Substitutions in a nanobody against YafY

The target is the DNA-binding transcriptional regulator YafY from unclassified Breznakia, possibly a single domain of it: MRKDYRFFKLTRIPDIEMIDEYFVRDIPENIFERSDDFEMEMIQVTLLFDVSMRTRVFEKFEEEDIQIKEEGIYVYTEMPNNDLLDSYILSCGDKVKVITPDVVRTRIIEKAKKLLEKYNI

The starting nanobody, numbered sequentially along its chain, is: EVQLVESGGGLVQTGDSLRLSCAASGSITEIEIMAWFRQAPGKQRELVARVDSDGRTGYADFAKVRFTISRDTAKQTVYLQMSSLRPEDTAVYYCAVIIDLKLYWGQGTQVTVSS

Folding the sequences together gives this model.
Amino acid sequence: MRKDYRFFKLTRIPDIEMIDEYFVRDIPENIFERSDDFEMEMIQVTLLFDVSMRTRVFEKFEEEDIQIKEEGIYVYTEMPNNDLLDSYILSCGDKVKVITPDVVRTRIIEKAKKLLEKYNI
Amino acid sequence: EVQLVESGGGLVQTGDSLRLSCAASGSITEIEIMAWFRQAPGKQRELVARVDSDGRTGYADFAKVRFTISRDTAKQTVYLQMSSLRPEDTAVYYCAVIIDLKLYWGQGTQVTVSS
């Protein structure tokens, strides 16, 4: 029976931490960094919505994930760590801000910069 | 409100082929990603393959030669065609979908590959 070395970037399904294994390199091409491109990773995000978004937020998110504060509406939830999340955030225009995590926040900022470049700004 | 029904698992021999199916039902109109995961005894659940709404696919390295994912959008069904099965493919196979940025799981179907 062939020994199966399993490398994937992260798996957090449902309450387990994704594990990234870079340290075992004793097999021929069993380091599968390409599989990282195909992970369906869920990531914990904190979003701050403008109060004008109240109806949309309560229609989309579970009440226990929502917290209304003085500065706006916070949402604490798991979302896919991929372009689906980024597209959703951008679809809200300036009515949403990513509080955490930094990896998502940085991705949104970079996409916004590239969008401005398309308009010669 | 979203239900996933898997089928097609079973006991097969090394070298056999098997096709898994997963039908999504409920009040849904758009499934953003459909995927198959598997979990062998004592191991963590791992992604096997995924397909997005525009038909782009991704595969784990162990699957990219022997397995093919496909979807039938009209039936809201995802398939996993598994060929040249090996004992190490023995696992519970789970259907998963992303709808409106939420992840939903099926109950799983057992695939057992004997020597």

All structures and binding outcomes here come from computation, and none has been measured.

What does G58D/L101F/L103H do to the starting nanobody?

Result: The mutant is predicted to be strongly deleterious, with no reliable binding pose. In the start, CDR3 Leu101 sits against the target's Met79, Pro80, Leu84 and Tyr88, Leu103 meets target Met42, and CDR2 Gly58 grazes target Phe38. Added bulk or polarity could disturb these nonpolar contacts, but the substitutions cannot be judged separately.

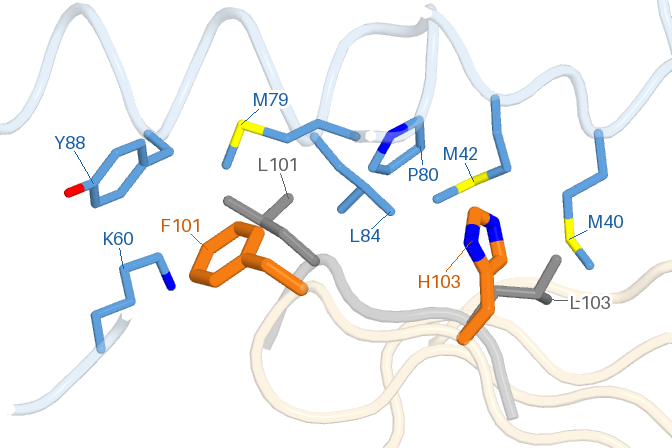
L101F and L103H are laid onto the earlier pose near target Met42, Leu84 and Tyr88, with old side chains gray, new ones orange and target residues blue. Here and below, any dashes link polar atoms that lie close in one sampled model; some don't hold up in repeat predictions, and the text doesn't count them.

How does Y59I in CDR2 fare?

Result: It is predicted to be neutral. The pose shifts, but isoleucine, like tyrosine, only brushes target Phe38, so the ring seems to contribute little. The start remains the current lead.

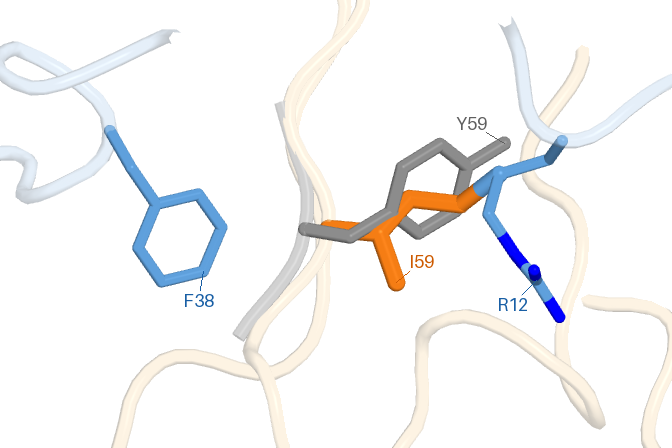
Y59I is shown near target Arg12 and Phe38, with the old binder laid onto the new pose.

What follows from R50K in CDR2?

Result: A neutral effect is predicted. Arginine rests against target Phe38. In a shifted pose, lysine keeps that contact, hydrogen-bonds to the Phe38 backbone and reaches target Met40, while binder Asp52 also meets Phe38. The extra contacts bring no clear advantage, and the substitution is not kept.

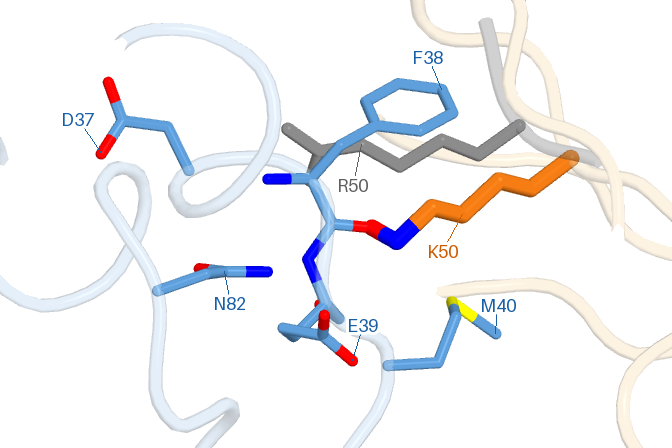
R50K is shown with target Asp37, Phe38 and Met40.

What is the effect of E32M/I33F/I98Q/L101V?

Result: This mutant is predicted to be highly deleterious and cannot be placed with confidence. In the current lead, Glu32 and Ile33 of CDR1 touch target Leu84, Ile33 and CDR3 Ile98 touch target Met40, and Ile98 also meets target Pro80. Reshaping all of these while shortening Leu101 probably spoils the hydrophobic fit.

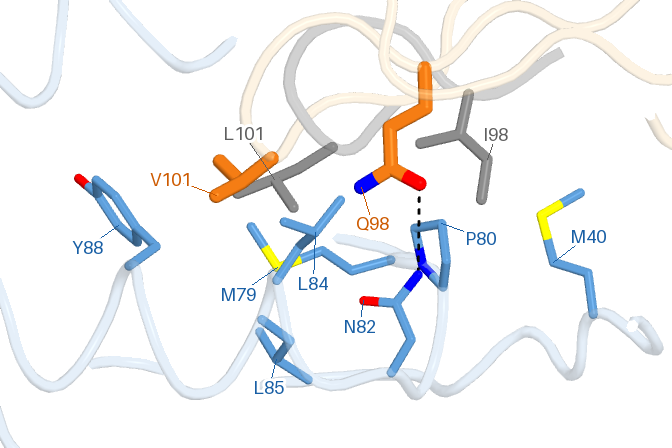
L101V and I98Q are shown with target Met40, Pro80, Leu84 and Tyr88.

How does the design respond to T29D in CDR1?

Result: The substitution is predicted to be neutral and is left behind. Neither threonine nor aspartate holds a steady contact with the target. The pose shifts and binder Arg56 gains a salt bridge to target Asp37, without evident benefit.

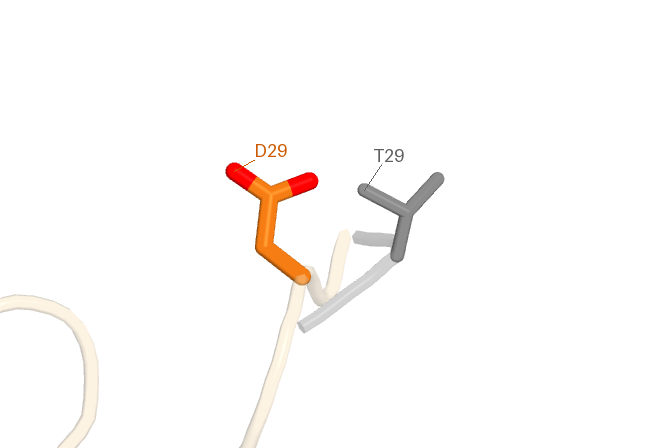
T29D is shown with no target residue close enough to draw.

What does Y59F/I98L/L103I do?

Result: It is predicted to be strongly deleterious, and no dependable pose emerges. Ile98 and Leu103 keep their size but change their branching, which may upset the fit against target Met40, Pro80 and Met42. Y59F, at the margin of target Phe38, seems a less likely cause, though nothing here isolates it.

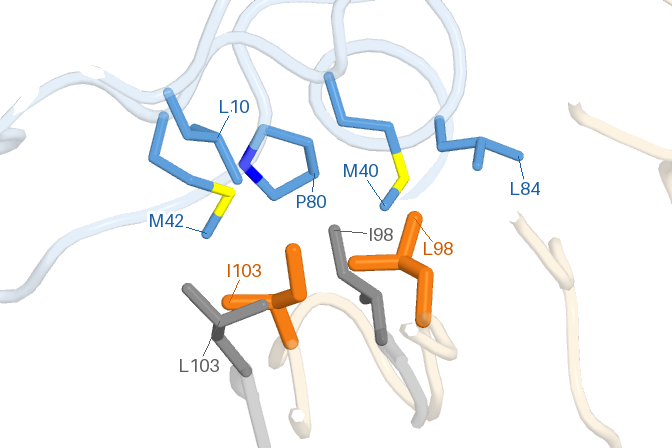
I98L and L103I are shown with target Met40, Met42 and Pro80.

How does R50Q/Y59N/D100V/L101M fare?

Result: The mutant is predicted to be severely deleterious, leaving the pose uncertain. Valine cannot make the salt bridge from CDR3 Asp100 to target Lys60. The Leu101 contacts and the residues beside target Phe38 change too, so the loss cannot be pinned on that bridge.

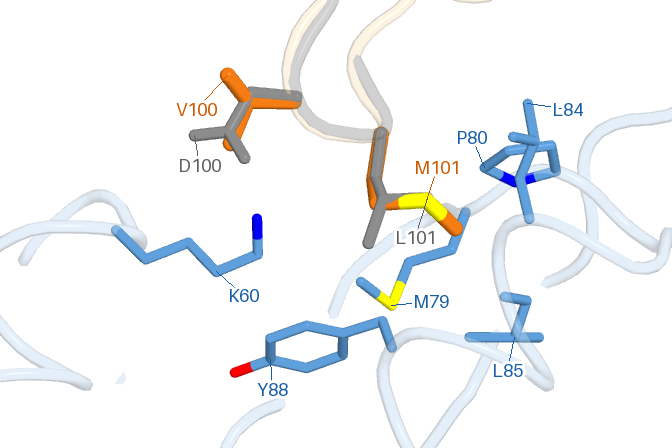
L101M and D100V are laid onto the earlier pose near target Lys60, Leu84 and Tyr88.

What follows from R50K/G58Y/Y59W/I98F?

Result: A strongly deleterious effect is predicted, with no trustworthy pose. R50K is tolerated alone, so suspicion falls on the larger aromatic side chains. They may crowd target Phe38 from positions 58 and 59, or target Met40 and Pro80 from position 98.

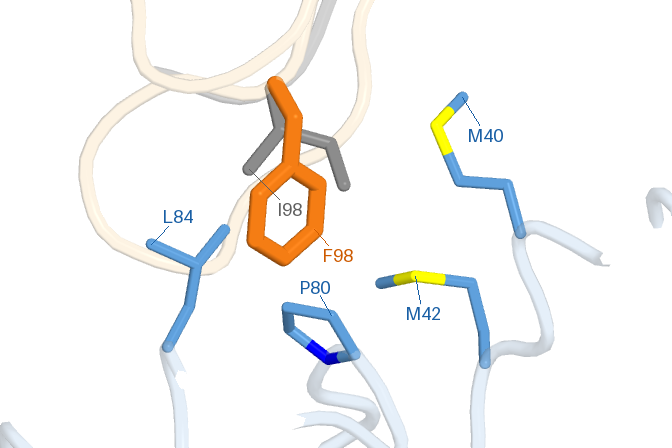
I98F is laid onto the earlier pose near target Met40, Pro80 and Leu84.

What is the effect of I33K/R50Q/I98Q/D100F?

Result: It is predicted to be deleterious, though less so than the previous mutant, and the pose is again unreliable. Both isoleucines on target Met40 become charged or polar, a plausible cost on a greasy surface. Arg50 on target Phe38 and the Asp100 bridge to target Lys60 are replaced as well, which obscures each substitution's share.

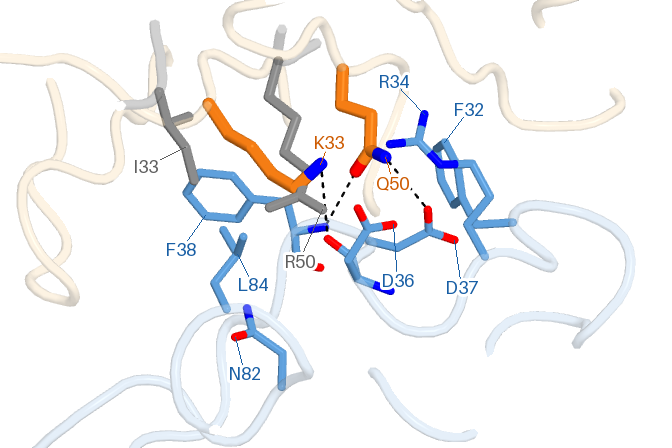
R50Q and I33K are shown with target Asp37, Phe38, Asn82 and Leu84.

How does the design respond to E32I/I33L/Y59S?

Result: This mutant is predicted to be highly deleterious and has no well-defined pose. Position 32 loses its charge beside target Leu84, Ile33 changes shape against target Met40 and Leu84, and position 59 shrinks near target Phe38. A more hydrophobic CDR1 does not necessarily fit better.

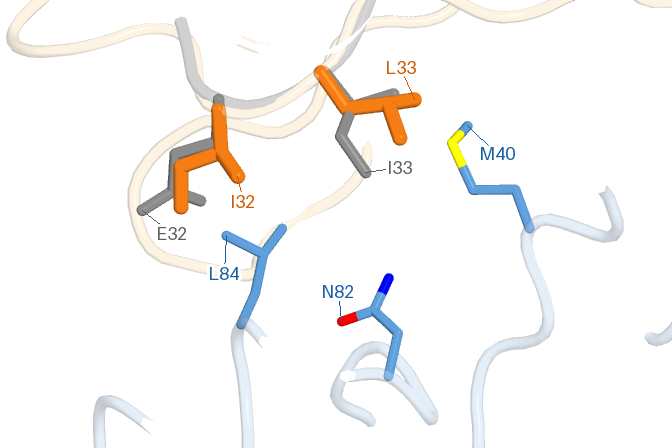
I33L and E32I are laid onto the earlier pose near target Met40, Asn82 and Leu84.

What does L101Y do?

Result: The substitution is predicted to be strongly deleterious, and the model finds no convincing pose. Here the cause is isolated. Leucine fits among target Met79, Pro80, Leu84 and Tyr88, where a long, rigid ring with a polar tip is probably a poor match.

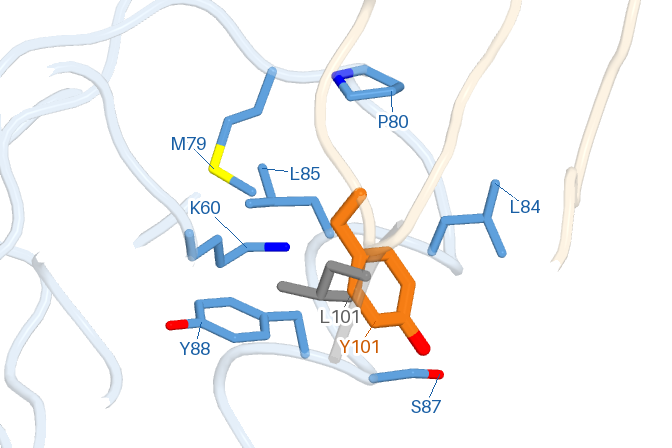
L101Y is shown with target Met79, Pro80, Leu84 and Tyr88.

How does E32D/R50K/Y59I fare?

Result: It is predicted to be beneficial, and all three substitutions enter the current lead. The nanobody takes a different pose. Asp32 keeps the contact with target Leu84, Lys50 again bonds to the backbone of target Phe38 and lies against Phe38 and Met40, and Ile59 has no steady partner. R50K and Y59I are each neutral alone, so the gain may come from E32D or from the combination.

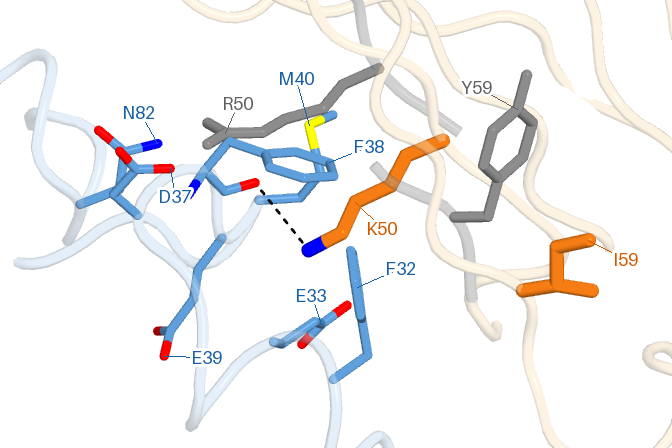
R50K and Y59I are shown with target Asp37, Phe38 and Met40.

What follows from D32E/I59V/L101N?

Result: The mutant is predicted to be severely deleterious, with no reliable pose. Asparagine puts a polar amide where leucine meets target Met79, Pro80, Leu84 and Tyr88. That is a likely cause, although restoring glutamate beside Leu84 or trimming Ile59 may contribute.

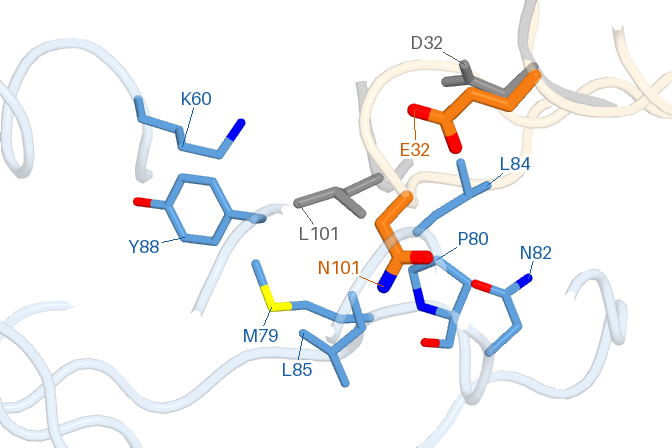
L101N and D32E are laid onto the earlier pose near target Met79, Pro80, Leu84 and Tyr88.

What is the effect of D52S/R56L/G58S/I98F?

Result: This combination is predicted to be strongly deleterious and cannot be positioned with confidence. It removes the current lead's salt bridge from Arg56 to target Asp37 and alters CDR2 positions 52 and 58, which have little or no contact. Phe98 may again be too bulky for target Met40 and Pro80, but it is not tested alone.

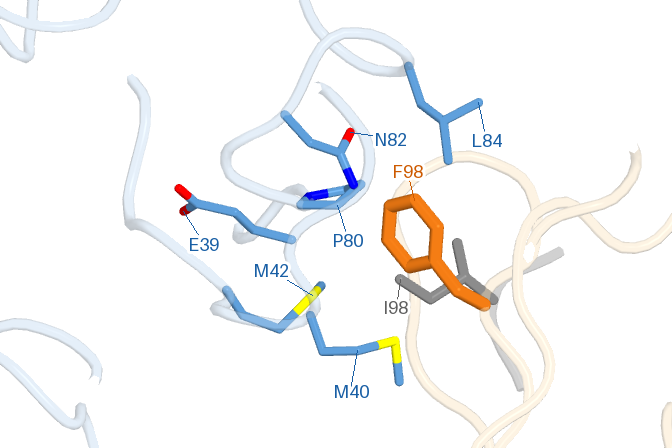
I98F is laid onto the earlier pose near target Met40, Met42 and Pro80.

How does the design respond to R56N in CDR2?

Result: A neutral outcome is predicted, and the current lead stands. The pose changes, and asparagine makes no steady contact where arginine pairs with target Asp37. The bridge appears dispensable, so its loss alone is unlikely to explain the previous mutant.

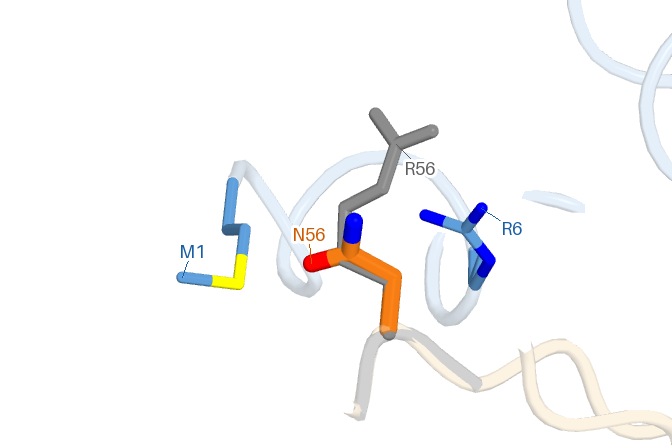
R56N is shown near target Met1 and Arg6, with the old binder laid onto the new pose.

What does D32F do?

Result: It is predicted to be highly deleterious, leaving no dependable pose. Aspartate lies against target Leu84, which might seem to welcome an aromatic neighbor. The contacts do not explain the loss, but the ring may crowd the site or distort CDR1.

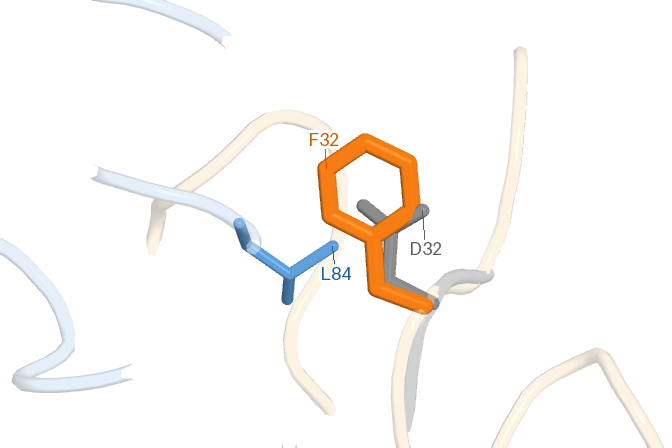
D32F is laid onto the earlier pose beside target Leu84.

How does L103M fare?

Result: The substitution is predicted to be beneficial and joins the current lead. Leucine touches target Met42, whereas methionine, in a shifted pose, reaches both Met40 and Met42. Its longer, flexible chain probably covers this nonpolar stretch more fully.

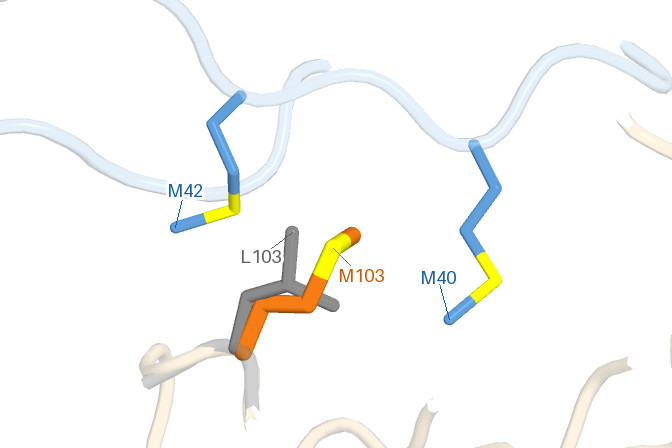
L103M is shown with target Met40 and Met42, with the old binder laid onto the new pose.

What follows from D52E/S53K/R56K/D100F?

Result: This mutant is predicted to be beneficial and becomes the current lead. Phe100 gives up the salt bridge to target Lys60 and instead lies against target Lys60, Phe61 and Tyr88. The pose shifts, and binder Leu101 gains target Phe61 and Leu85. The three CDR2 positions have no steady contact before or after, so Phe100 is the likeliest contributor, though it is not isolated. Its earlier appearance in a deleterious mutant may reflect the substitutions that accompanied it there.

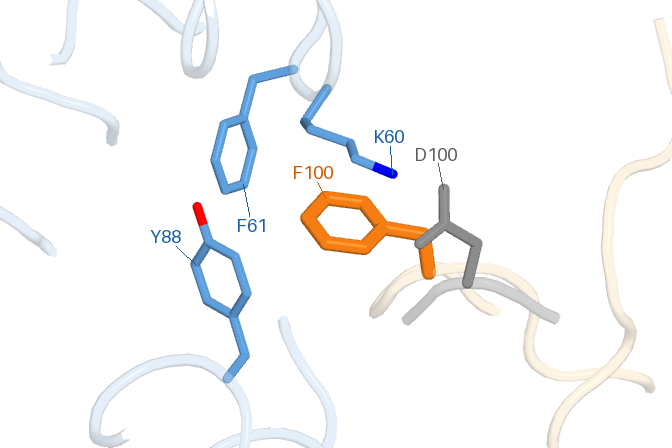
D100F is shown with target Lys60, Phe61 and Tyr88.

What is the effect of D32E/I59Y/F100N?

Result: It is predicted to be strongly deleterious. Asn100 hydrogen-bonds to target Lys60 but lacks the ring's contacts with target Phe61 and Tyr88, and as the pose shifts, binder Leu101 loses target Phe61 and Leu85. Positions 32 and 59 keep their contact with target Leu84 and light touch on Phe38, respectively. This supports a role for Phe100, although the two reversions could also matter.

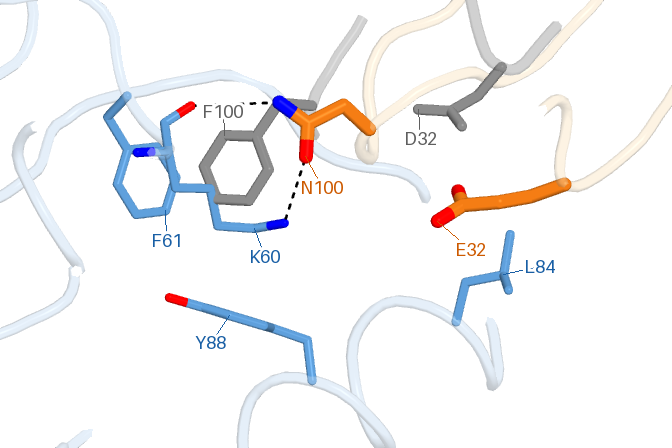
F100N and D32E are shown with target Lys60, Phe61, Leu84 and Tyr88.

The best design overall carries E32D/R50K/D52E/S53K/R56K/Y59I/D100F/L103M, has a confidently modelled interface and is predicted to bind far better than the start: EVQLVESGGGLVQTGDSLRLSCAASGSITEIDIMAWFRQAPGKQRELVAKVEKDGKTGIADFAKVRFTISRDTAKQTVYLQMSSLRPEDTAVYYCAVIIFLKMYWGQGTQVTVSS

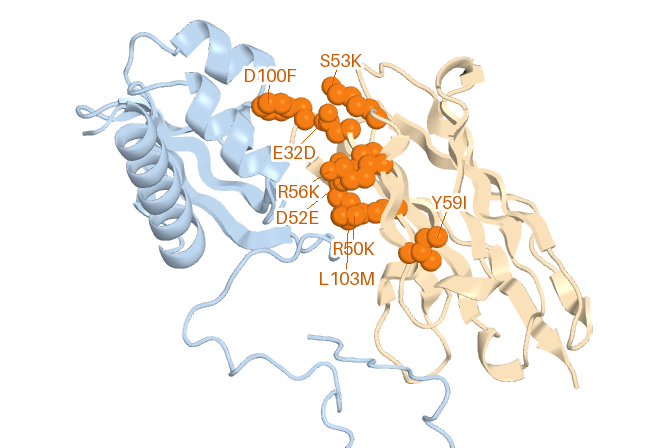
The whole final complex is shown with the target pale blue, the binder pale orange and side chains that differ from the start as orange spheres.

For this target, the predictions favor a largely hydrophobic, closely fitted CDR3. Leu101 sits among target Phe61, Met79, Pro80, Leu84, Leu85 and Tyr88, with an aromatic Phe100 beside it on target Lys60, Phe61 and Tyr88. A flexible Met103 spans target Met40 and Met42, while the branched Ile33 and Ile98 cover target Met40 and Leu84. A short, acidic Asp32 borders target Leu84. Lys50 hydrogen-bonds to the backbone of target Asp37 and Phe38, and the binder's Ala35, Phe37, Leu47 and Ala60 add nonpolar contacts along the target's Phe38 to Met40 stretch.

The predictions argue most directly against tyrosine at binder position 101 and phenylalanine at 32. Every mutant that replaces Ile33, Ile98 or Leu101 also does worse, though mostly with several substitutions at once. Positions 29, 56 and 59 tolerate the single changes tried, and the salt bridges to target Asp37 and Lys60 appear less valuable than well-fitted nonpolar contact.